# Reshaping a minibinder against an Aspergillus DUF1993 protein

The target is a DUF1993 domain-containing protein from Aspergillus. Its binding site combines two strands joined by a turn at P132 and G133, a helical face bearing R56, F61 and R64, and a loop carrying Y49.

Target sequence: MTTSTLYDTTFPILTSILKTLLHLLRTAEGTHANPSSLLLNSRLHPTMYPLTDQIRLATSFSVRLIARLTNHPEADTLPTTLLPEGNPQSFAKCYARIDKVLELLRDADNDPTKKEEVNRNAETVKPAPMGPGVEVDVTNALYAHTMVLPNIYFHLNTAYGIIRMEGVEIGKKDLYVGFGELWR

Starting minibinder, 94 residues: MKVRLLVNPNMNSEEIVKLLEKMANTVDEGMEDAPEEVREAVKKALKEAAKKLKESDSPELLKKAKELAEKIAKKAAKDFFGSDKDYSSSSSSS

Co-folded model of the target and the binder:
């Protein structure tokens, strides 16, 4: 492939990130001595979010990206309405949350009009939030690649770091688990 | 690139209530570097201000709600850009 579209560089990437999160969480739940405490209490720094919030934010930002790129009529509220609970309080709730976003991604993959909408609007300028009550104007492509995907990768890597810091035997190869499908 | 604050002097109570509720929903996503207790305090303050203004639409409560929204938004803009000189209000109709 010599040319990539906005859809091809975002939606499959989100799927790979979420599958990687599932792998990391399943490994942690299956091997850590106290998985509930790891999920609810472990964090890299006192001012950073614990593992449960890393999952909440990775999934919420994924929904926000999908909703914006597909021009969803309720894009501003979809992360809350699709994912109504706050931080997940158990591994089962983490899995359910991630599966809801994976389902949304599969629905888009099965609907060629959504792929066309994303690609047609790649250079459309819309407001993007930068914090509570603050916005900037960016294209959908800039929003995806310079704002939201970097943030989602931060949460994936922070989740990895927390899980490894807690003694779960994972390494760099575990971060590629969900991406390997794209290499075939 | 232009940073905009969403609060402005000409917003009515209904607009400010909607803004405060929207701001509360973005605190956890927009203030990730702040301690959890700070984030919860900000969410609580935004929700309480929206509730009070919705229940009792007074000029004093409207003014206080606008000041709260502006303070929080300016802090967020300053934290991200290191200065508030690169942003503007979303409206100028006063």
């Amino acid at each position: 492939m010599t040319t990539s579209t906005l859809y091809d560089t975002t939606f499959p990437i989100l799927t790979s990130i979420l599958k990687t999160l599932l792998h990391l969480l399943r490994t942690a739940e299956g091997t850590h001595a106290n998985p509930s405490s790891l999920l609810l209490n472990s964090r890299l720094h006192p001012t950073m979010y614990p593992l449960t919030d890393q999952i909440r934010l990775a999934t919420s930002f994924s929904v926000r990206l999908i909703a914006r790129l597909t021009n969803h009529p309720e894009a501003d509220t979809l992360p809350t309405t699709l994912l109504p609970e706050g931080n997940p309080q158990s591994f089962a709730k983490c899995y359910a949350r991630i599966d809801k976003v994976l389902e949304l991604l599969r629905d888009a993959d099965n609907d060629p009009t959504k792929k066309e909408e994303v690609n047609r609007n790649a250079e459309t300028v819309k407001p993007a939030p930068m914090g509570p009550g603050v916005e900037v104007d960016v294209t959908n492509a800039l929003y995806a690649h310079t704002m939201v995907l970097p943030n989602i990768y931060f949460h994936l890597n922070t989740a990895y770091g927390i899980i490894r810091m807690e003694g779960v035997e994972i390494g760099k190869k575990d971060l590629y688990v969900g991406f390997g499908e794209l290499w075939r | 690139m232009k940073v905009r604050l969403l609060v402005n002097p000409n917003m009515n109570s209904e607009e400010i209530v909607k803004l405060l509720e929207k701001m509360a929903n973005t605190v956890d996503e927009g203030m990730e570097d702040a301690p959890e207790e700070v984030r919860e305090a900000v969410k609580k303050a935004l929700k309480e201000a929206a509730k009070k203004l919705k229940e009792s639409d007074s000029p004093e409560l409207l003014k206080k709600a606008k000041e709260l929204a502006e303070k929080i938004a300016k802090k967020a803009a300053k934290d991200f850009f290191g200065s508030d000189k690169d942003y503007s209000s979303s409206s100028s109709s006063s």

Every structure and binding outcome described here comes from computation, not experiment. Each mutant is built on the best design so far, the incumbent, and compared with it. Residues belong to the binder unless labelled as the target's.

## E to P at position 32, A to V at 69, A to S at 76

E32 rests against target Y49 and hydrogen-bonds to target H155. In helix 3, A76 meets target P132, while A69 has no steady contact.

Predicted affinity falls, and the starting design stays. P32 loses both contacts, V69 adds none, and S76 only grazes the target's turn. The lost hydrogen bond and a polar group beside a nonpolar ring may both contribute.

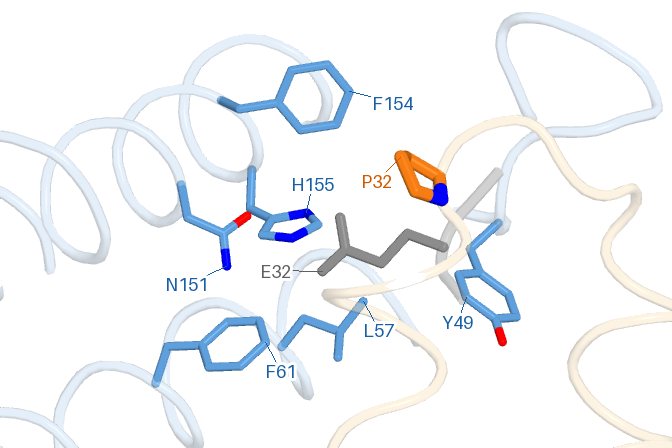
E to P at position 32 near target Y49 and H155, with the old side chain gray, the new one orange and target residues blue. Only one of the repeated predictions is pictured each time, with dashes for its possible hydrogen bonds; the text follows the consensus of the predictions, so the two can differ.

## R to H at position 4, R to E at 39, A to H at 73

R4 forms salt bridges with target E135 and D137. R39, in helix 2, hydrogen-bonds to target Y49, and A73, in helix 3, lies against target G133.

This mutant is far less likely to bind, by the model, and is dropped. It cannot be placed reliably on the target, so any reason is tentative: it removes two interacting arginines and may crowd the turn.

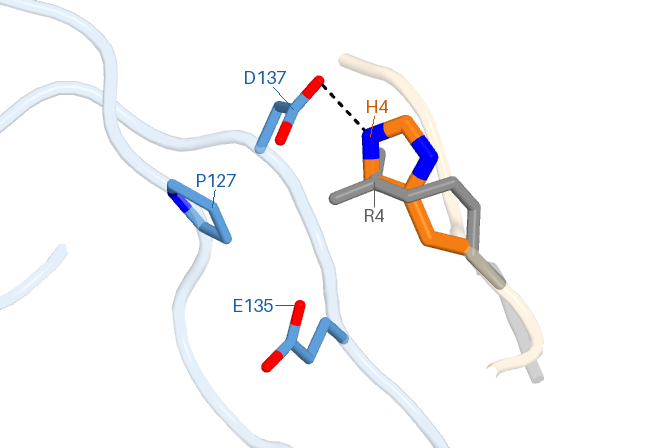
R to H at position 4, with target E135 and D137.

## R to M at position 4, L to N at 6, A to F at 73

R4 and L6 pair their backbones with target E135 and G133 respectively, and A73 touches the same glycine.

The set is predicted to be harmful and is discarded. M4 and N6 make no steady contact, although F73 reaches target G133 and V134. The ring's packing probably cannot repay the lost backbone pairing and salt bridges.

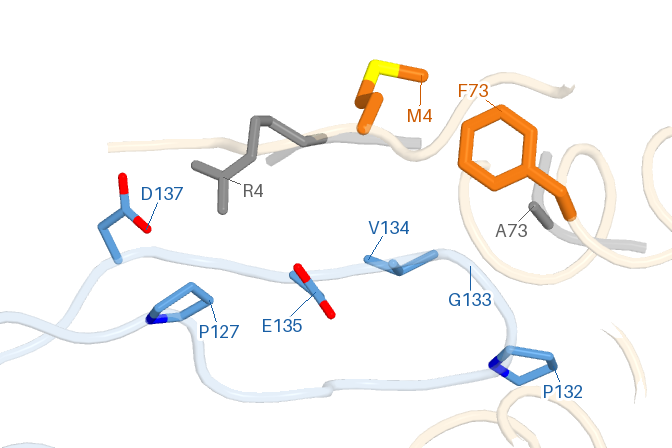
R to M at position 4 and A to F at 73, with target G133, V134, E135 and D137.

## L to I at position 5, N to L at 25, T to N at 26

L5 grazes target G133. In helix 1, N25 has no steady partner and T26 only brushes target G131 and P132.

Predicted affinity rises, making this mutant the incumbent. N26 hydrogen-bonds to target R64 and sits against target P129, while L25 lightly meets target T77 and T80 and I5 still grazes the glycine. An amide linking the target's helix and strand plausibly helps, though no change is tested alone.

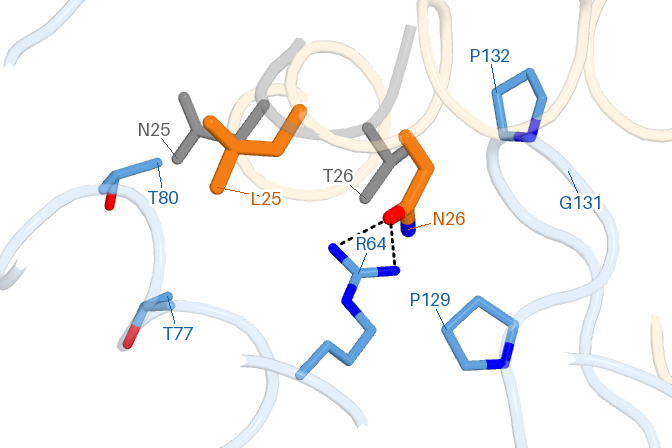
T to N at position 26 and N to L at 25, with target R64, T77, T80 and P129.

## R to P at position 39, A to R at 73, F to I at 80

R39 hydrogen-bonds to the backbone of target T47 and leans on target Y49. A73 meets target G133, and F80 meets target M130.

The model rates binding less likely, so the incumbent holds. All three positions keep their packing partners, but P39 loses the hydrogen bond and A77 leaves target V134. Proline may also disturb helix 2.

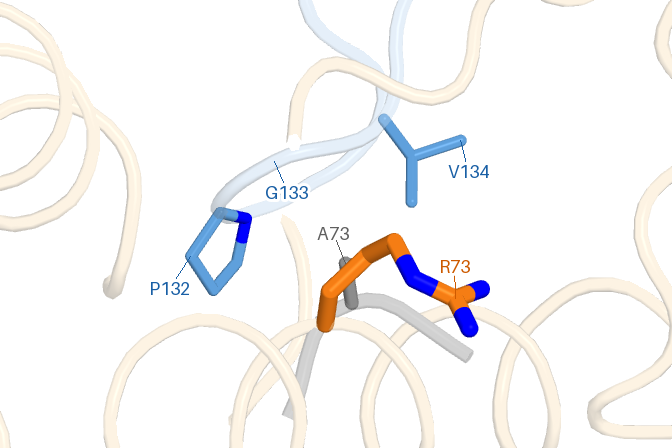
A to R at position 73, with target P132, G133 and V134.

## K to E at position 2, A to V at 76, A to V at 77

K2 skims target residues 135 to 137, while A76 and A77 touch target P132 and V134 respectively.

Predicted affinity is essentially unchanged, and nothing is kept. E2 remains peripheral, and both valines retain the alanines' partners, with V76 also reaching target V134. This part of helix 3 seems to have room for slightly larger nonpolar groups.

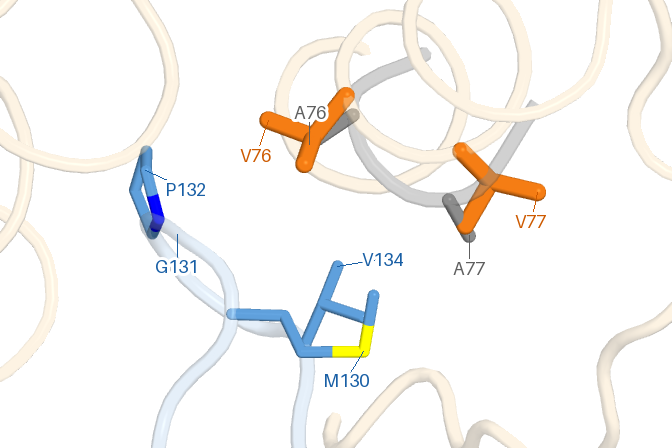
A to V at positions 76 and 77, with target P132 and V134.

## E to T at position 32, A to F at 73, A to V at 77

E32 now only brushes target F154 and H155. A73 and A77 lie against target G133 and V134 respectively.

Together the changes are predicted to be harmful, and the incumbent remains. T32 has no steady contact, and F73 spreads onto target V134, which V77 scarcely reaches. The bulky ring may hold its neighbour away from the strand.

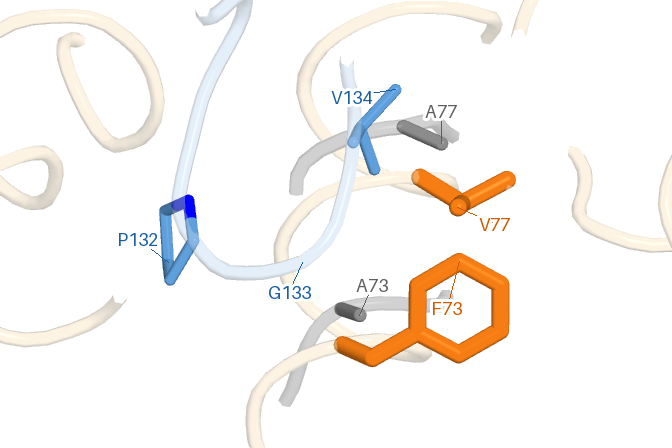
A to F at position 73 and A to V at 77, with target G133 and V134.

## I to M at position 5, N to S at 26

I5 grazes target G133, and N26 links target R64 and P129.

Predicted affinity falls, so neither change is kept. M5 makes only light contact, while S26 settles against target P132 and loses both former partners. Serine is probably too short to reach the arginine. A salt bridge from K22 to target D76 also disappears.

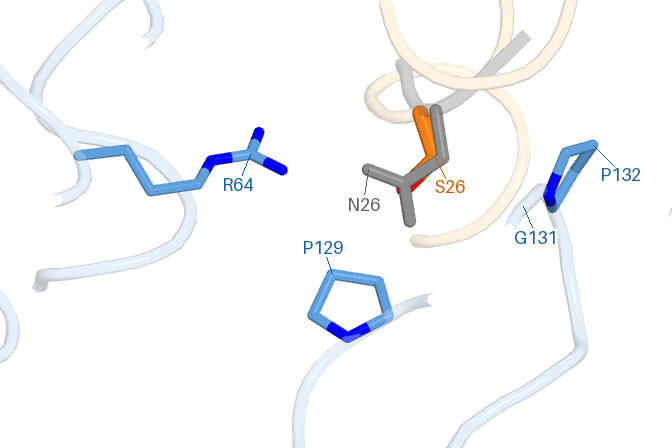
N to S at position 26, with target R64, P129 and P132.

## K to R at position 2, I to N at 5, E to P at 32

These loop residues all make glancing contacts: K2 with target residues 135 to 137, I5 with target G133, and E32 with target F154 and H155.

Binding becomes much less likely, by the model, and the mutant is set aside. R2 and N5 remain marginal, and P32 has no steady partner. Elsewhere, contacts with target D76, V134 and V136 vanish, suggesting an indirect effect on the binder's shape.

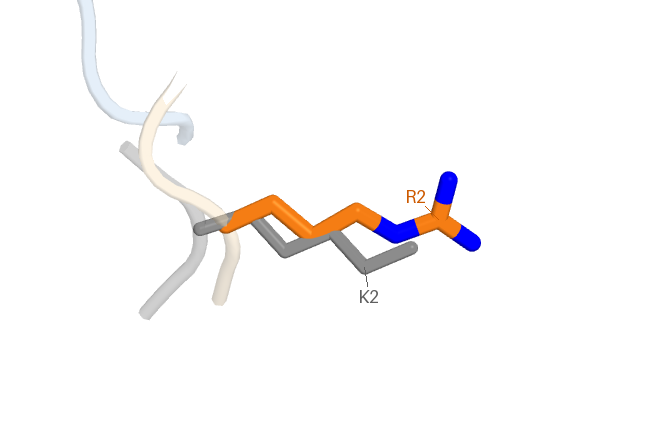
K to R at position 2, with no target residue close enough to draw.

## R to S at position 4, E to Y at 29, A to V at 77

R4 pairs its charge with target E135 and D137. E29, in a loop, touches target F61 and forms a salt bridge with target R64. A77 meets target V134.

The combination is predicted to be harmless but no better, and is not adopted. S4 keeps the backbone bond to target E135, Y29 lies against target F61 and P129, and V77 keeps its partner. Either the lost salt bridges matter little, or the aromatic packing offsets them.

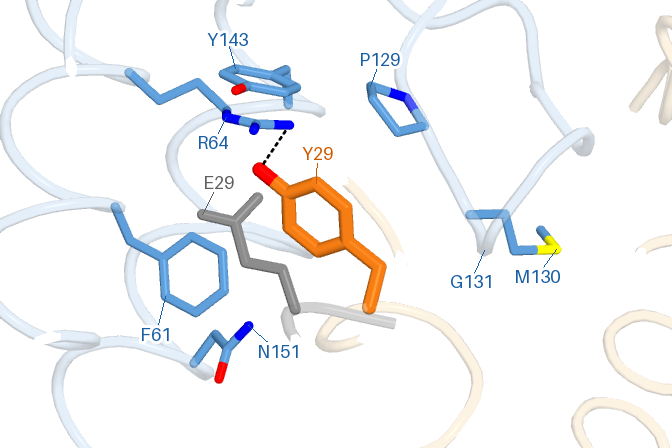
E to Y at position 29, with target F61, R64 and P129.

## K to E at position 2, A to L at 77, S to Y at 89

K2 skims the target's strand, A77 touches target V134, and S89, in the tail, has no steady contact.

Predicted affinity holds level, leaving the incumbent in place. Contacts stay much the same, with L77 still on target V134. Position 2 again appears to tolerate a reversed charge.

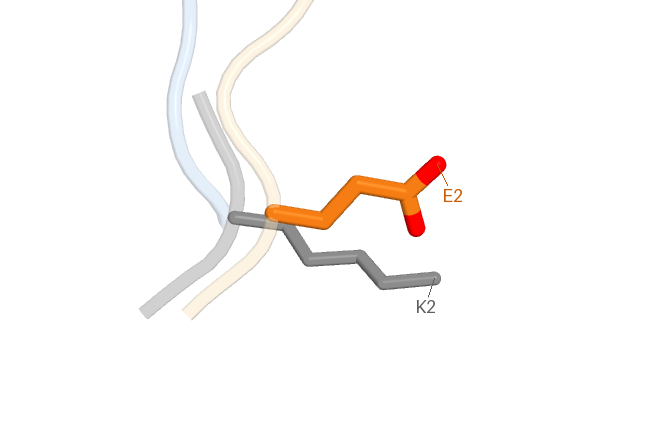
K to E at position 2, with no target residue near enough to show.

## V to S at position 3, R to K at 4, M to L at 23

V3 rests on target V136, R4 engages target E135 and D137, and M23, in helix 1, covers target P132 and G133.

Predicted affinity falls sharply, and the incumbent stands. No trustworthy arrangement of the complex emerges to explain why. Lysine keeps the charge, but losing valine's nonpolar surface, arginine's geometry or methionine's flexibility could each matter.

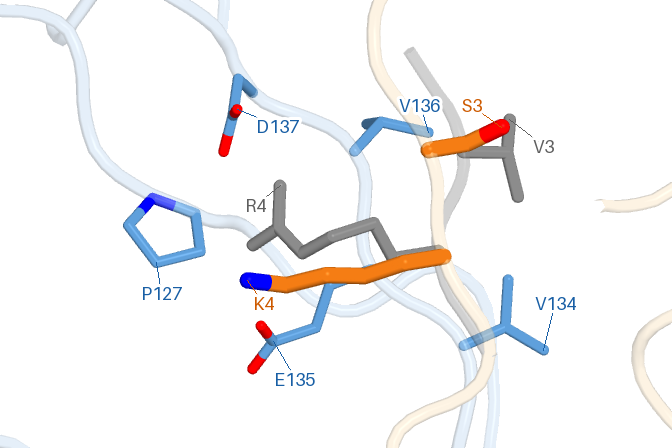
R to K at position 4 and V to S at 3, with target E135, V136 and D137.

## I to S at position 5, N to S at 26

I5 lightly touches target G133, while N26 contacts target R64 and P129.

This pair is predicted to be very harmful and is rejected. S26 again shifts to target P132. S5 still grazes the glycine, but V3, K22 and V27 lose contacts. Only position 5 separates this mutant from the earlier M5 and S26 version, which suffers less, so a hydrophobic residue here probably supports the binder's local structure.

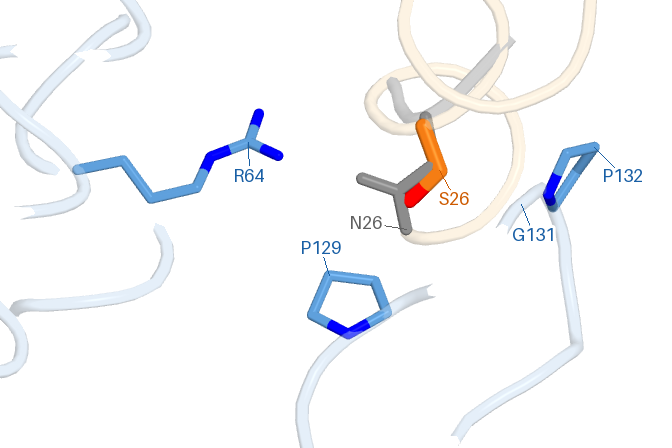
N to S at position 26, beside target R64, P129 and P132.

## K to F at position 2, R to F at 39, A to H at 73

K2 brushes the target's strand, R39 contacts target T47 and Y49, and A73 sits against target G133.

By the model, this mutant is far less likely to bind, and it is not retained. Its placement is too uncertain for contacts to be read. Both mutants with H73 behave this way, consistent with crowding, although both also replace R39.

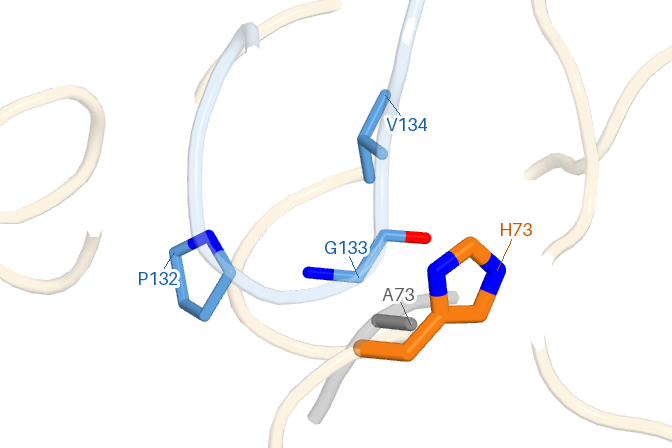
A to H at position 73, with target P132, G133 and V134.

## I to L at position 16, E to F at 29

I16, in helix 1, has no steady target contact. E29 touches target F61 and pairs with target R64.

Predicted affinity rises, and both changes enter the incumbent. L16 stays off the interface, whereas F29 nestles among target F61, P129, M130 and N151, and D28 gains packing against target Y49. This largely nonpolar patch probably suits a ring better than a carboxylate, though L16 could contribute indirectly.

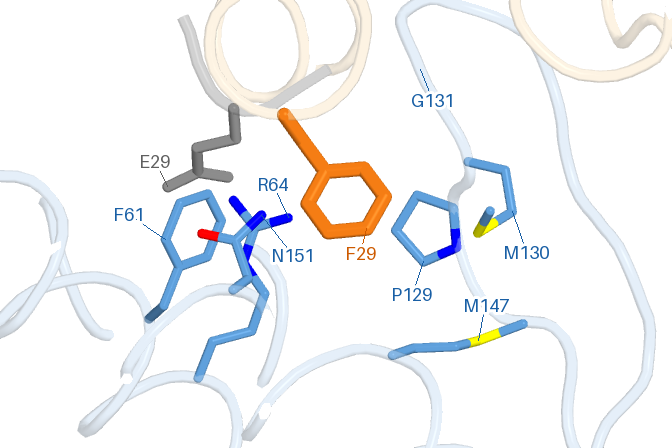
E to F at position 29, with target F61, P129, M130 and N151.

## E to N at position 32, A to V at 77, S to Y at 89

E32 grazes target F154 and H155, A77 meets target V134, and S89 has no steady partner.

The set is predicted to be helpful and is carried forward. V77 keeps its partner, while N32 and Y89 make no lasting contact. F29 gains target R64 and V148 but leaves target N151, and M31 and R39 each lose an interaction. The loop may settle differently, but the contacts do not clearly explain the gain.

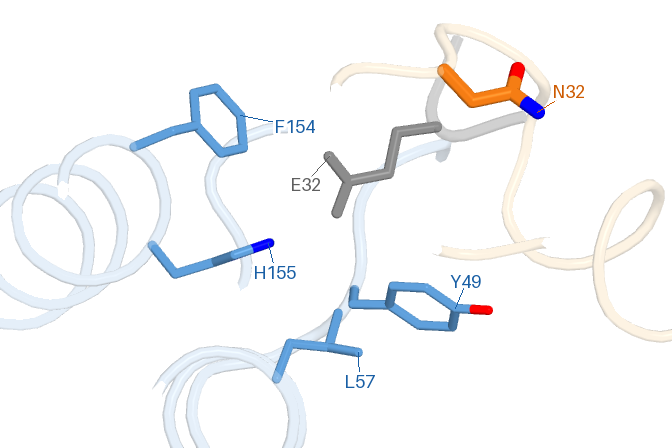
E to N at position 32, with target Y49, F154 and H155.

## The resulting design and what the target wants

That last mutant is the best overall, with predicted affinity far above the start. It carries I5, L16, L25, N26, F29, N32, V77 and Y89.

Final sequence: MKVRILVNPNMNSEELVKLLEKMALNVDFGMNDAPEEVREAVKKALKEAAKKLKESDSPELLKKAKELAEKIAKKAVKDFFGSDKDYSYSSSSS

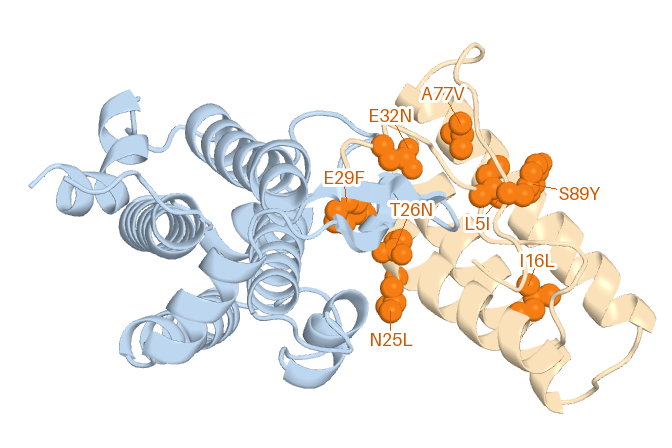
The whole final complex, with the target pale blue, the binder pale orange and side chains that differ from the start as orange spheres.

Along the target's strand, the predictions favor backbone pairing through positions 4 and 6, with hydrophobic side chains at 3 and 5. R4 adds salt bridges, though one mutant does without them. Around the target's turn they favor a nonpolar surface built from M23, V27, I72, A73, A76, V77, F80 and F81. Positions 76 and 77 accept some extra bulk, but 73 seems best kept small: every mutant enlarging it fares worse, always alongside other changes.

Between the target's helix and strand, the model prefers an amide at 26 that reaches target R64 and an aromatic ring at 29 against target F61 and P129. Acidic D28 and E36 complement target R56 and R43, while R39 lies against target Y49. The predictions argue against polar residues at 3 or 5, serine at 26, proline at 32 and replacing R39, with the caution that these lessons come mostly from combined changes.